# A nanobody against bacterial ribosome hibernation promoting factor

A tyrosine on a helix of bacterial ribosome hibernation promoting factor stood at the centre of this site, touched by all three CDR loops of the starting nanobody. The structures were computed rather than measured, and every effect on binding was a prediction drawn from how a model judged the interface.

Target sequence: MNLTISGHHLEVTPALRSYVTSKLDRVTRHFDQVVDVKVLLSVENKQEKDKRQRAECRIGVKGNDLFAESAHEDLYAAVDELVDKLDRQVAKHKEKLQSHDRAAAKHLM

Starting nanobody: QVQLVESGGGLVQAGGSLRLSCAASGFTSPIILMAWYRQAPGKQRELVAAITSSGGKSYADFVKGRFTISRGNAKNTVYLQMNSLSVEDTAVYYCATATDLTRYRYDDYWGQGTQVTVSS

A model of the two together, with the target as the first chain:
């Protein structure tokens, strides 16, 4: 898996990098169509006391990309939400492929 | 001065249990992550378990329900209950925290680590 983690207006610290890497390993371990994974972590400049933290991820698969994003006042929470969204998208993608394969198999039999 | 002191590591037989503790002191900025990481020889440091500022608990996939992260009654202590240990869990376990130092930066803090060795 080719994983790229970038920060925009944010320093990606060792703990943050390890956190993201570990969480995405769960998502991609059993998804063999993955070509690459690109994560962008960013901070939006807000006047409110709370920071607006964003996490977005694009998972490159053959012919298509899966994309998710999240925002939270806490970047680690944003990453958790992002991973949950990606898990659901990967599950839907796998189900679609399996459904297509079953339909094709019926025609051949 | 920020300090993270881990304890509870040691040698244990496969299938056994250990409880790691981390005492944190000296923080003046909000702690947004309290976590355990581990590093085996020749491997990269990896997340084991975390408690985020939203209150959620998160576990690495390899934990598979065997470990439980919790906070002590004083919120500056974090624990890792490790059950059903196997040789593959042998590593140095690090307590880590992250704080919101500025609107553009988090700071990491790491303990010295505590060795966990699981014998077959």
């Amino acid at each position: 898996m080719n994983l790229t983690i970038s920060g925009h207006h944010l320093e990606v610290t060792p703990a943050l990098r390890s956190y993201v890497t570990s969480k995405l390993d769960r998502v991609t371990r059993h998804f063999d169509q993955v070509v690459d994974v690109k994560v962008l972590l960013s901070v939006e400049n807000k006047q409110e006391k709370d920071k607006r933290q964003r996490a977005e991820c694009r998972i490159g698969v053959k012919g298509n990309d899966l994309f998710a994003e999240s925002a939270h006042e806490d970047l680690y929470a944003a990453v958790d939400e992002l991973v949950d969204k990606l898990d659901r998208q990967v599950a839907k993608h796998k189900e679609k492929l399996q459904s297509h394969d079953r339909a094709a198999a019926k025609h051949l039999m | 001065q920020v300090q993270l002191v881990e304890s509870g590591g040691g040698l244990v037989q496969a299938g056994g249990s250990l409880r790691l503790s981390c005492a944190a002191s000296g923080f003046t900025s909000p702690i947004i992550l309290m976590a355990w990481y581990r590093q085996a020889p020749g491997k990269q440091r990896e997340l084991v378990a975390a408690i985020t500022s939203s209150g959620g608990k998160s576990y690495a996939d390899f934990v598979k329900g065997r470990f439980t992260i919790s906070r002590g009654n004083a919120k500056n202590t974090v624990y890792l209950q490790m059950n059903s240990l196997s040789v593959e869990d042998t590593a140095v376990y690090y307590c880590a925290t992250a704080t919101d130092l500025t609107r553009y930066r988090y700071d990491d803090y790491w303990g010295q680590g505590t060795q966990v060795t699981v014998s077959s």

Numbering runs sequentially along each chain, without an antibody scheme. The central tyrosine was the target's Tyr76, flanked by the acidic Asp74 and Asp80. Another target helix presented Ala15, Ser18, Tyr19, Ser22 and Lys23, largely to the nanobody's framework. Every swap was made in the binder, and each trial was built on and compared with the baseline, the best design up to that point.

## Trial 1: Leu33→Trp, Ala98→Tyr, Asp108→Leu

In CDR1, Leu33 lay against the target's Tyr19 and Tyr76. In CDR3, Ala98 also met Tyr76, while Asp108 hydrogen-bonded to target Thr13 and the Ala15 backbone. The variant ranked far worse, and no reliable pose emerged. Crowding around Tyr76 and the loss of the aspartate's bonds were both plausible causes.

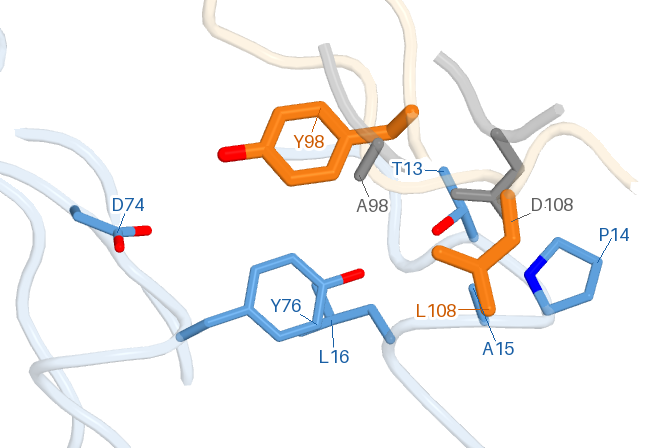
Asp108→Leu and Ala98→Tyr overlaid on the earlier pose, with old side chains gray, new ones orange and target residues, including Thr13, Ala15 and Tyr76, blue. These views use one predicted model apiece and draw its polar contacts as dashes; the text counts only contacts that most of the models share.

## Trial 2: Thr102→Ile, Asp108→Ala

Thr102 in CDR3 had no lasting target contact, whereas Asp108 held the target's Thr13 and Ala15. This pair also ranked far worse, leaving the binder's placement uncertain. Suspicion fell on position 108, since a carboxylate suits the exposed backbone amides at the start of a helix and alanine cannot bond to them with its side chain.

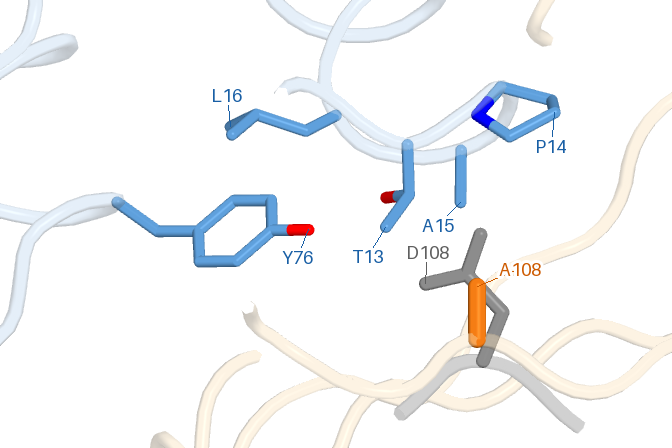
Asp108→Ala beside target Thr13, Pro14, Ala15 and Leu16.

## Trial 3: Asp100→Arg, Tyr106→Leu

Within CDR3, Asp100 had no regular partner, while Tyr106 rested on target Leu75 and Tyr76 and bonded to the Leu75 backbone. The design ranked better and became the baseline.

Arg100 hydrogen-bonded to target Gln53, and Leu106 only grazed the surface. Binder Tyr104 gained contact with target Val43, although binder Arg105 lost its salt bridge to target Glu11 and binder Arg103 approached the like-charged target Arg52. The loop seemed to have resettled, with neither swap separable as the cause.

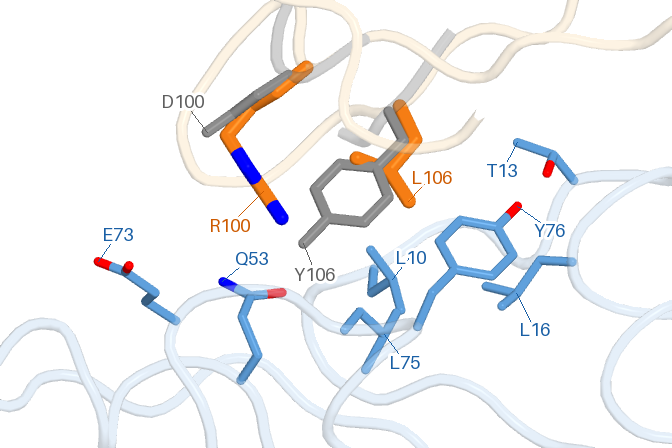
Tyr106→Leu and Asp100→Arg with target Gln53, Glu73, Leu75 and Tyr76.

## Trial 4: Ser58→Ala

Ser58 in CDR2 hydrogen-bonded to the target's Tyr19 and Lys23. Removing its hydroxyl left the ranking about the same, so serine stayed. Alanine nestled against the same residues while nearby framework contacts shuffled, suggesting that a small nonpolar contact could stand in for those bonds.

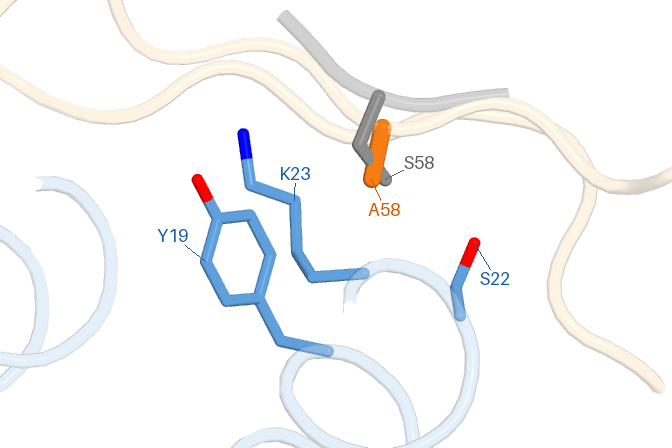
Ser58→Ala near target Tyr19, Ser22 and Lys23, with the old binder overlaid on the new pose.

## Trial 5: Lys57→Thr

Lys57 in CDR2 made no persistent contact with the target. The swap ranked about level with the baseline and was not kept. Threonine found no partner either, though binder Leu106 picked up target Leu10. This side chain probably contributed little to the interface.

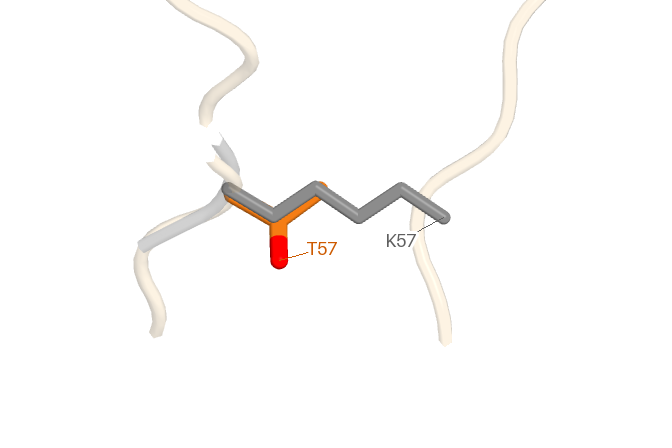
Lys57→Thr, with no target residue near enough to be drawn.

## Trial 6: Leu33→Phe, Arg103→Tyr, Tyr104→Phe

Leu33 touched target Tyr19 and Tyr76. In CDR3, Arg103 met target Val43 and the Glu44 backbone, close to Arg52, and Tyr104 covered target His9 and Val43. Together the swaps ranked worse.

Both phenylalanines kept the old partners, and Tyr103 lay against target Val43 and Arg52. However, framework Arg45 and Leu47 lost backbone bonds to target Ser18 and Ser22, perhaps because the larger ring at 33 nudged the binder off that helix.

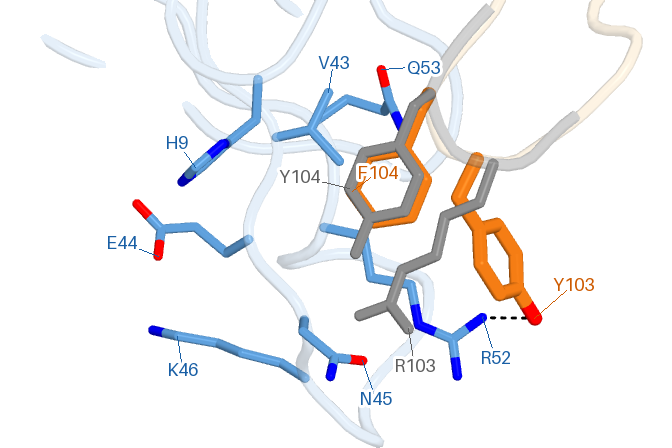
Arg103→Tyr and Tyr104→Phe among target His9, Val43, Glu44 and Arg52.

## Trial 7: Ile32→Leu, Arg103→Glu, Tyr104→Gly

Ile32 in CDR1 touched target Tyr76, Arg103 sat by target Val43, Glu44 and Arg52, and Tyr104 leaned on target His9 and Val43. The combination ranked better, and all three swaps were carried forward.

Leu32 reached target Asp74 as well as Tyr76, Glu103 hydrogen-bonded to target Gln53, and Gly104 paired backbone to backbone with target Glu11. Binder Thr52 also gained a bond to target Asp80, while some framework contacts lapsed. Relief of the repulsion beside target Arg52 may have helped, but it was not tested alone.

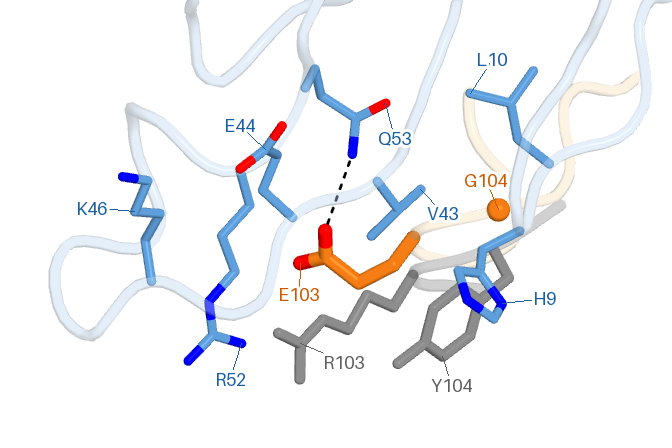
Arg103→Glu and Tyr104→Gly with target His9, Val43, Arg52 and Gln53.

## Trial 8: Gly104→Arg

Gly104 had offered only its backbone bond to target Glu11. With arginine there, the design ranked better and took over as the baseline. The new side chain lay across target His9 and Val43, the patch once covered by tyrosine. No salt bridge appeared for it, so the gain likely came from packing by its long side chain.

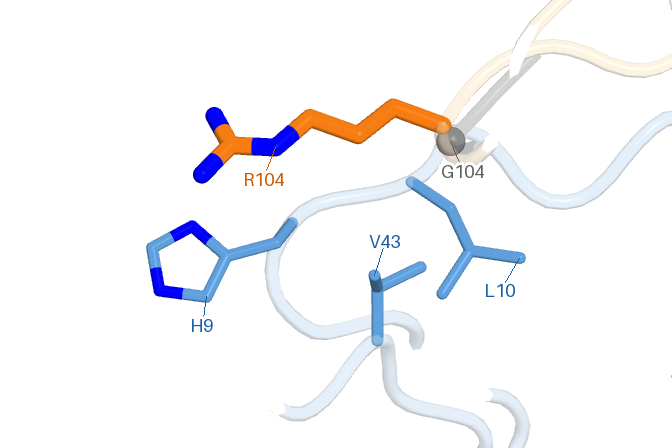
Gly104→Arg beside target His9, Leu10 and Val43.

## Trial 9: Glu103→Trp, Asp108→Tyr

Glu103 now formed a salt bridge with target Arg52 and a backbone bond to Gln53, while Asp108 bonded to the target's Ala15 backbone. The aromatic pair ranked far worse and could not be placed reliably. Trading two well-partnered carboxylates for bulky rings probably cost polar anchors, though either swap might have sufficed.

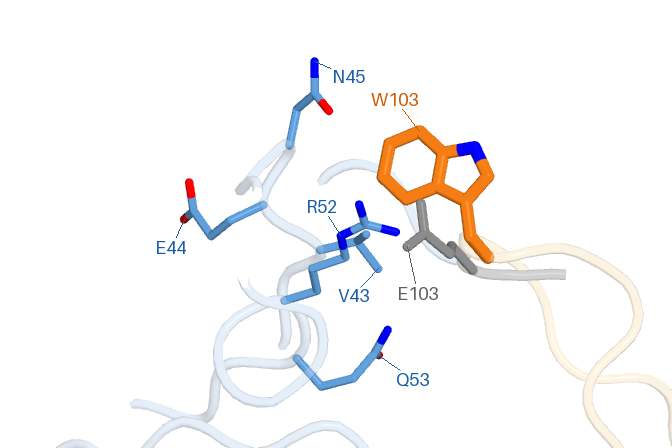
Glu103→Trp near target Val43, Arg52 and Gln53.

## Trial 10: Ala50→Val, Ser58→Asp, Arg100→Lys

In CDR2, Ala50 and Ser58 both abutted target Tyr19, with the serine also meeting target Ser22 and Lys23. Arg100 bonded to the target's Glu73 backbone. A far worse ranking followed, without a trustworthy pose. Added bulk or a partly buried charge against Tyr19 could have been responsible, as could the loss of arginine's reach.

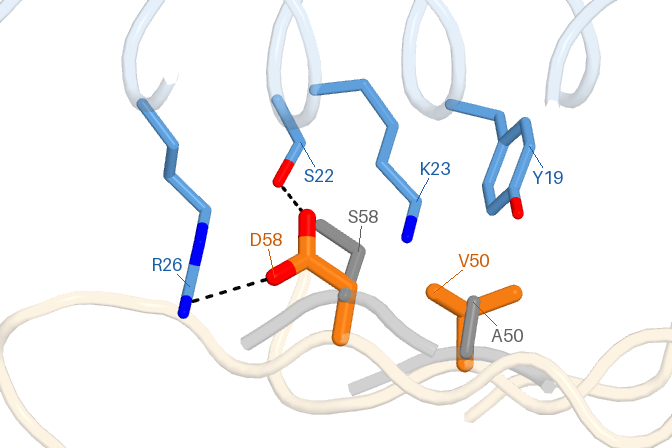
Ser58→Asp and Ala50→Val facing target Tyr19, Ser22, Lys23 and Arg26.

## Trial 11: Tyr59→Glu, Asp108→Phe

Tyr59 in CDR2 merely brushed target Ser22, and Asp108 held the backbone of target Ala15. The result ranked far worse, with no settled binding mode. Phenylalanine could not supply the aspartate's hydrogen bond, which seemed the likelier explanation, although the new charge at 59 could not be cleared.

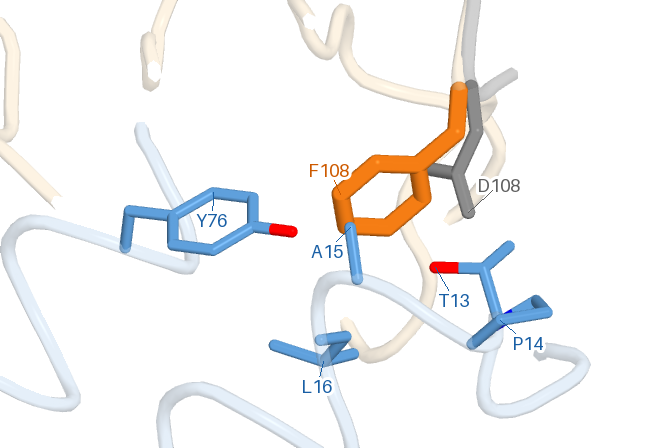
Asp108→Phe overlaid on the earlier pose, by target Thr13, Pro14 and Ala15.

## Trial 12: Gly56→Tyr

The backbone of Gly56 in CDR2 hydrogen-bonded to target Asp80. This single swap ranked far worse. Tyrosine instead met Arg102 and Ala105 near the target's C-terminus, and binder Ser54 also lost its bond to Asp80. Glycine's small size or backbone freedom probably let the loop sit close to that carboxylate.

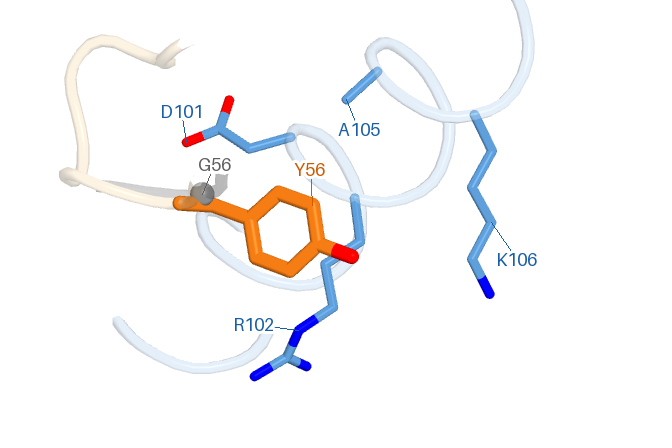
Gly56→Tyr with target Arg102 and Ala105, the old binder overlaid on the new pose.

## Trial 13: Leu32→Lys

Leu32 rested against target Asp74 and Tyr76. Lysine ranked far worse despite the nearby acid. It touched the same residues without forming a salt bridge, so the contacts did not explain the drop. One possibility was the cost of shielding an unpaired charge from water.

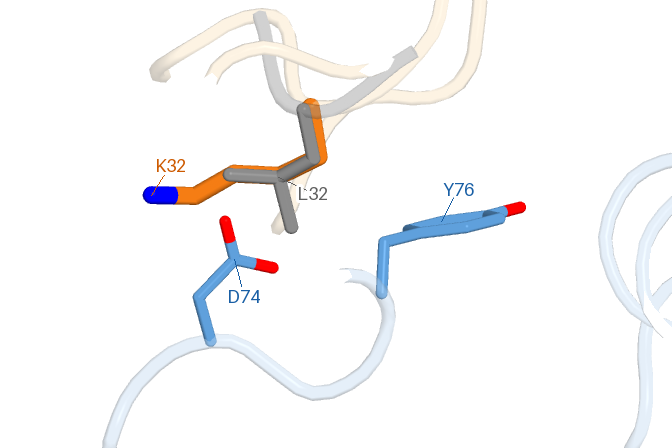
Leu32→Lys against target Asp74 and Tyr76.

## Trial 14: Ser54→Arg, Arg100→His, Glu103→His

Ser54 in CDR2 touched target Ala77 and bonded to Asp80. Arg100 reached the target's Glu73 backbone, and Glu103 paired with target Arg52. The trio ranked worse.

Arg54 bonded to target His72 in place of Asp80, and both histidines met target Gln53. The Glu73 bond and Arg52 salt bridge were gone, and the substitutes apparently did not make up for these losses.

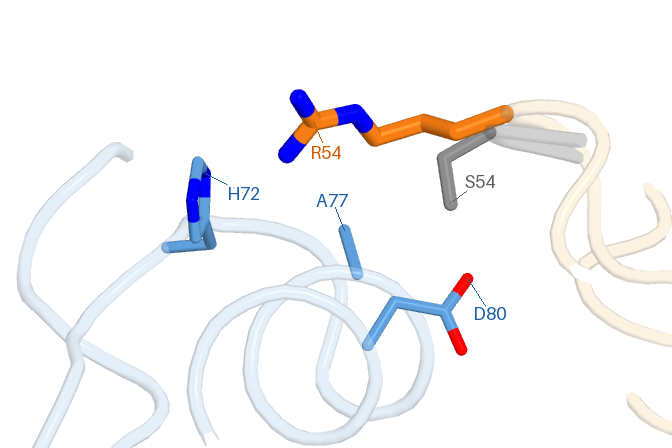
Ser54→Arg near target His72, Ala77 and Asp80.

## Trial 15: Leu33→Tyr, Ser53→Asp, Ser54→Gly

Leu33 spanned target Tyr19 and Tyr76, while Ser53 and Ser54 bonded to target Asp74 and Asp80, respectively. This variant ranked far worse and yielded no dependable pose. Asp53 would have faced another acid, making repulsion plausible, alongside crowding at 33 and the missing hydroxyl at 54.

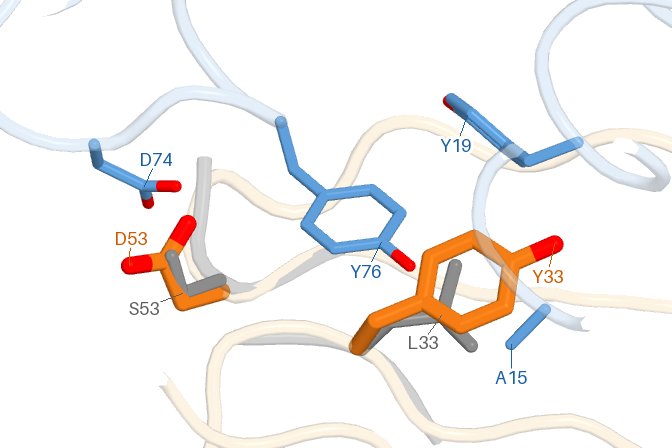
Leu33→Tyr and Ser53→Asp overlaid on the earlier pose, with target Tyr19, Asp74 and Tyr76.

## Trial 16: Thr52→Arg

Thr52 in CDR2 contacted target Tyr19 and Tyr76 and hydrogen-bonded to Asp80. The swap ranked worse, even though arginine formed a salt bridge with Asp80. It gave up Tyr19, and binder Leu32 slipped off Tyr76. A compact fit around the tyrosines appeared to matter more than an added charge pair.

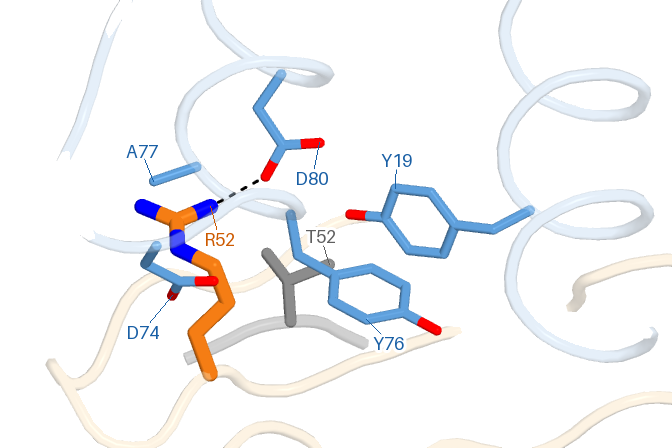
Thr52→Arg among target Tyr19, Tyr76, Ala77 and Asp80.

## Trial 17: Leu33→Phe, Ser54→Lys, Ser58→Met

Leu33 met target Tyr19 and Tyr76, Ser54 met target Ala77 and Asp80, and Ser58 met target Tyr19, Ser22 and Lys23. The larger set ranked far worse.

Phe33 added target Ala15, Lys54 formed a salt bridge with target Glu73, and Met58 kept its neighbours. Yet both serines' hydrogen bonds vanished, as did that from framework Tyr37 to target Ser18, which may have outweighed the gains.

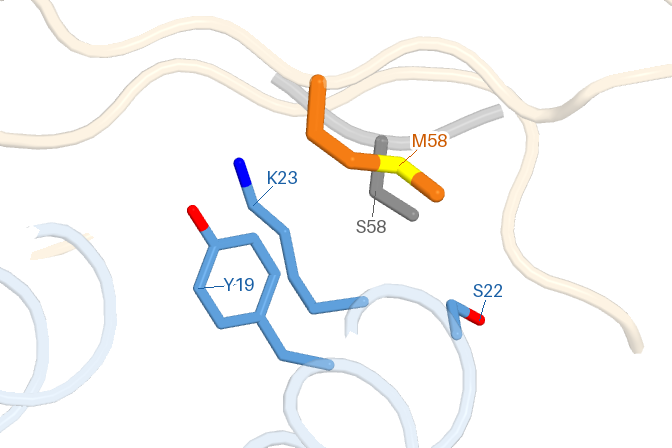
Ser58→Met beside target Tyr19, Ser22 and Lys23.

## Trial 18: Leu33→Ile, Lys57→Arg

Leu33 lay on target Tyr19 and Tyr76, and in this baseline the Lys57 backbone bonded to target Lys23. Though conservative, the swaps ranked far worse. Ile33 kept both tyrosines, but Arg57 had no stable contact, and binder Leu32 and Tyr37 lost their links to target Asp74 and the Ser18 hydrogen bond, respectively. Isoleucine's branching may have shifted CDR1, though these changes hardly explained so large a drop.

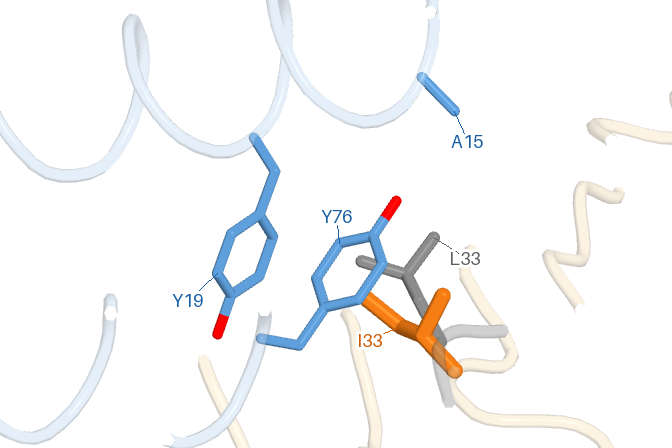
Leu33→Ile with target Ala15, Tyr19 and Tyr76.

## The final design and what this target wants

The best design came from trial 8 and ranked far better than the start, with a confidently predicted interface. It carried Ile32→Leu, Asp100→Arg, Arg103→Glu, Tyr104→Arg (by way of glycine) and Tyr106→Leu.

Final nanobody: QVQLVESGGGLVQAGGSLRLSCAASGFTSPILLMAWYRQAPGKQRELVAAITSSGGKSYADFVKGRFTISRGNAKNTVYLQMNSLSVEDTAVYYCATATRLTERRLDDYWGQGTQVTVSS

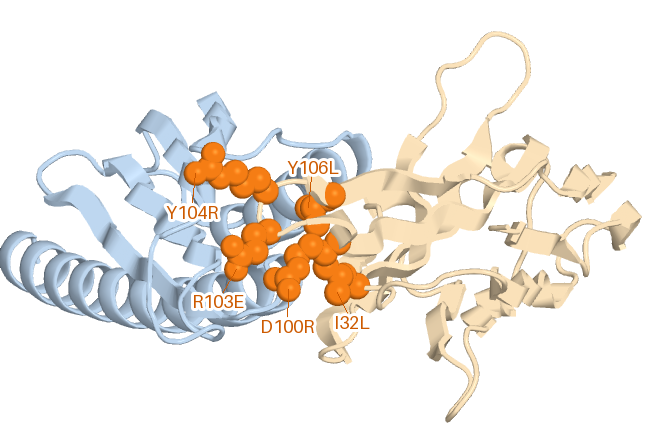
The whole final complex, with the target pale blue, the binder pale orange and side chains that differ from the start as orange spheres.

The predictions favored compact side chains around the target's Tyr19 and Tyr76: binder Leu32, Leu33, Ala50, Thr52 and Ala98. Lysine at 32 and arginine at 52 each lowered the ranking on their own. Every variant that replaced Leu33 also fell, though always with other swaps present.

At the target's Asp74 and Asp80, the preference was for a close-fitting CDR2, with Ser53, Ser54 and Gly56 supplying hydrogen bonds. Gly56 had the clearest evidence, and long cationic residues in this stretch did not pay off even when they formed salt bridges. On an earlier baseline, position 58 tolerated alanine and position 57 threonine.

In CDR3, the predictions favored keeping Asp108 against the target's Ala15 backbone, since every variant without it ranked far worse, although none isolated it. Arg104 over target His9 and Val43 improved on glycine by itself, whereas Arg100, Glu103 opposite target Arg52, and Leu106 were supported only in combination. Overall, the modelled interface rewarded tuning the middle of CDR3 while avoiding extra bulk or charge around the two tyrosines.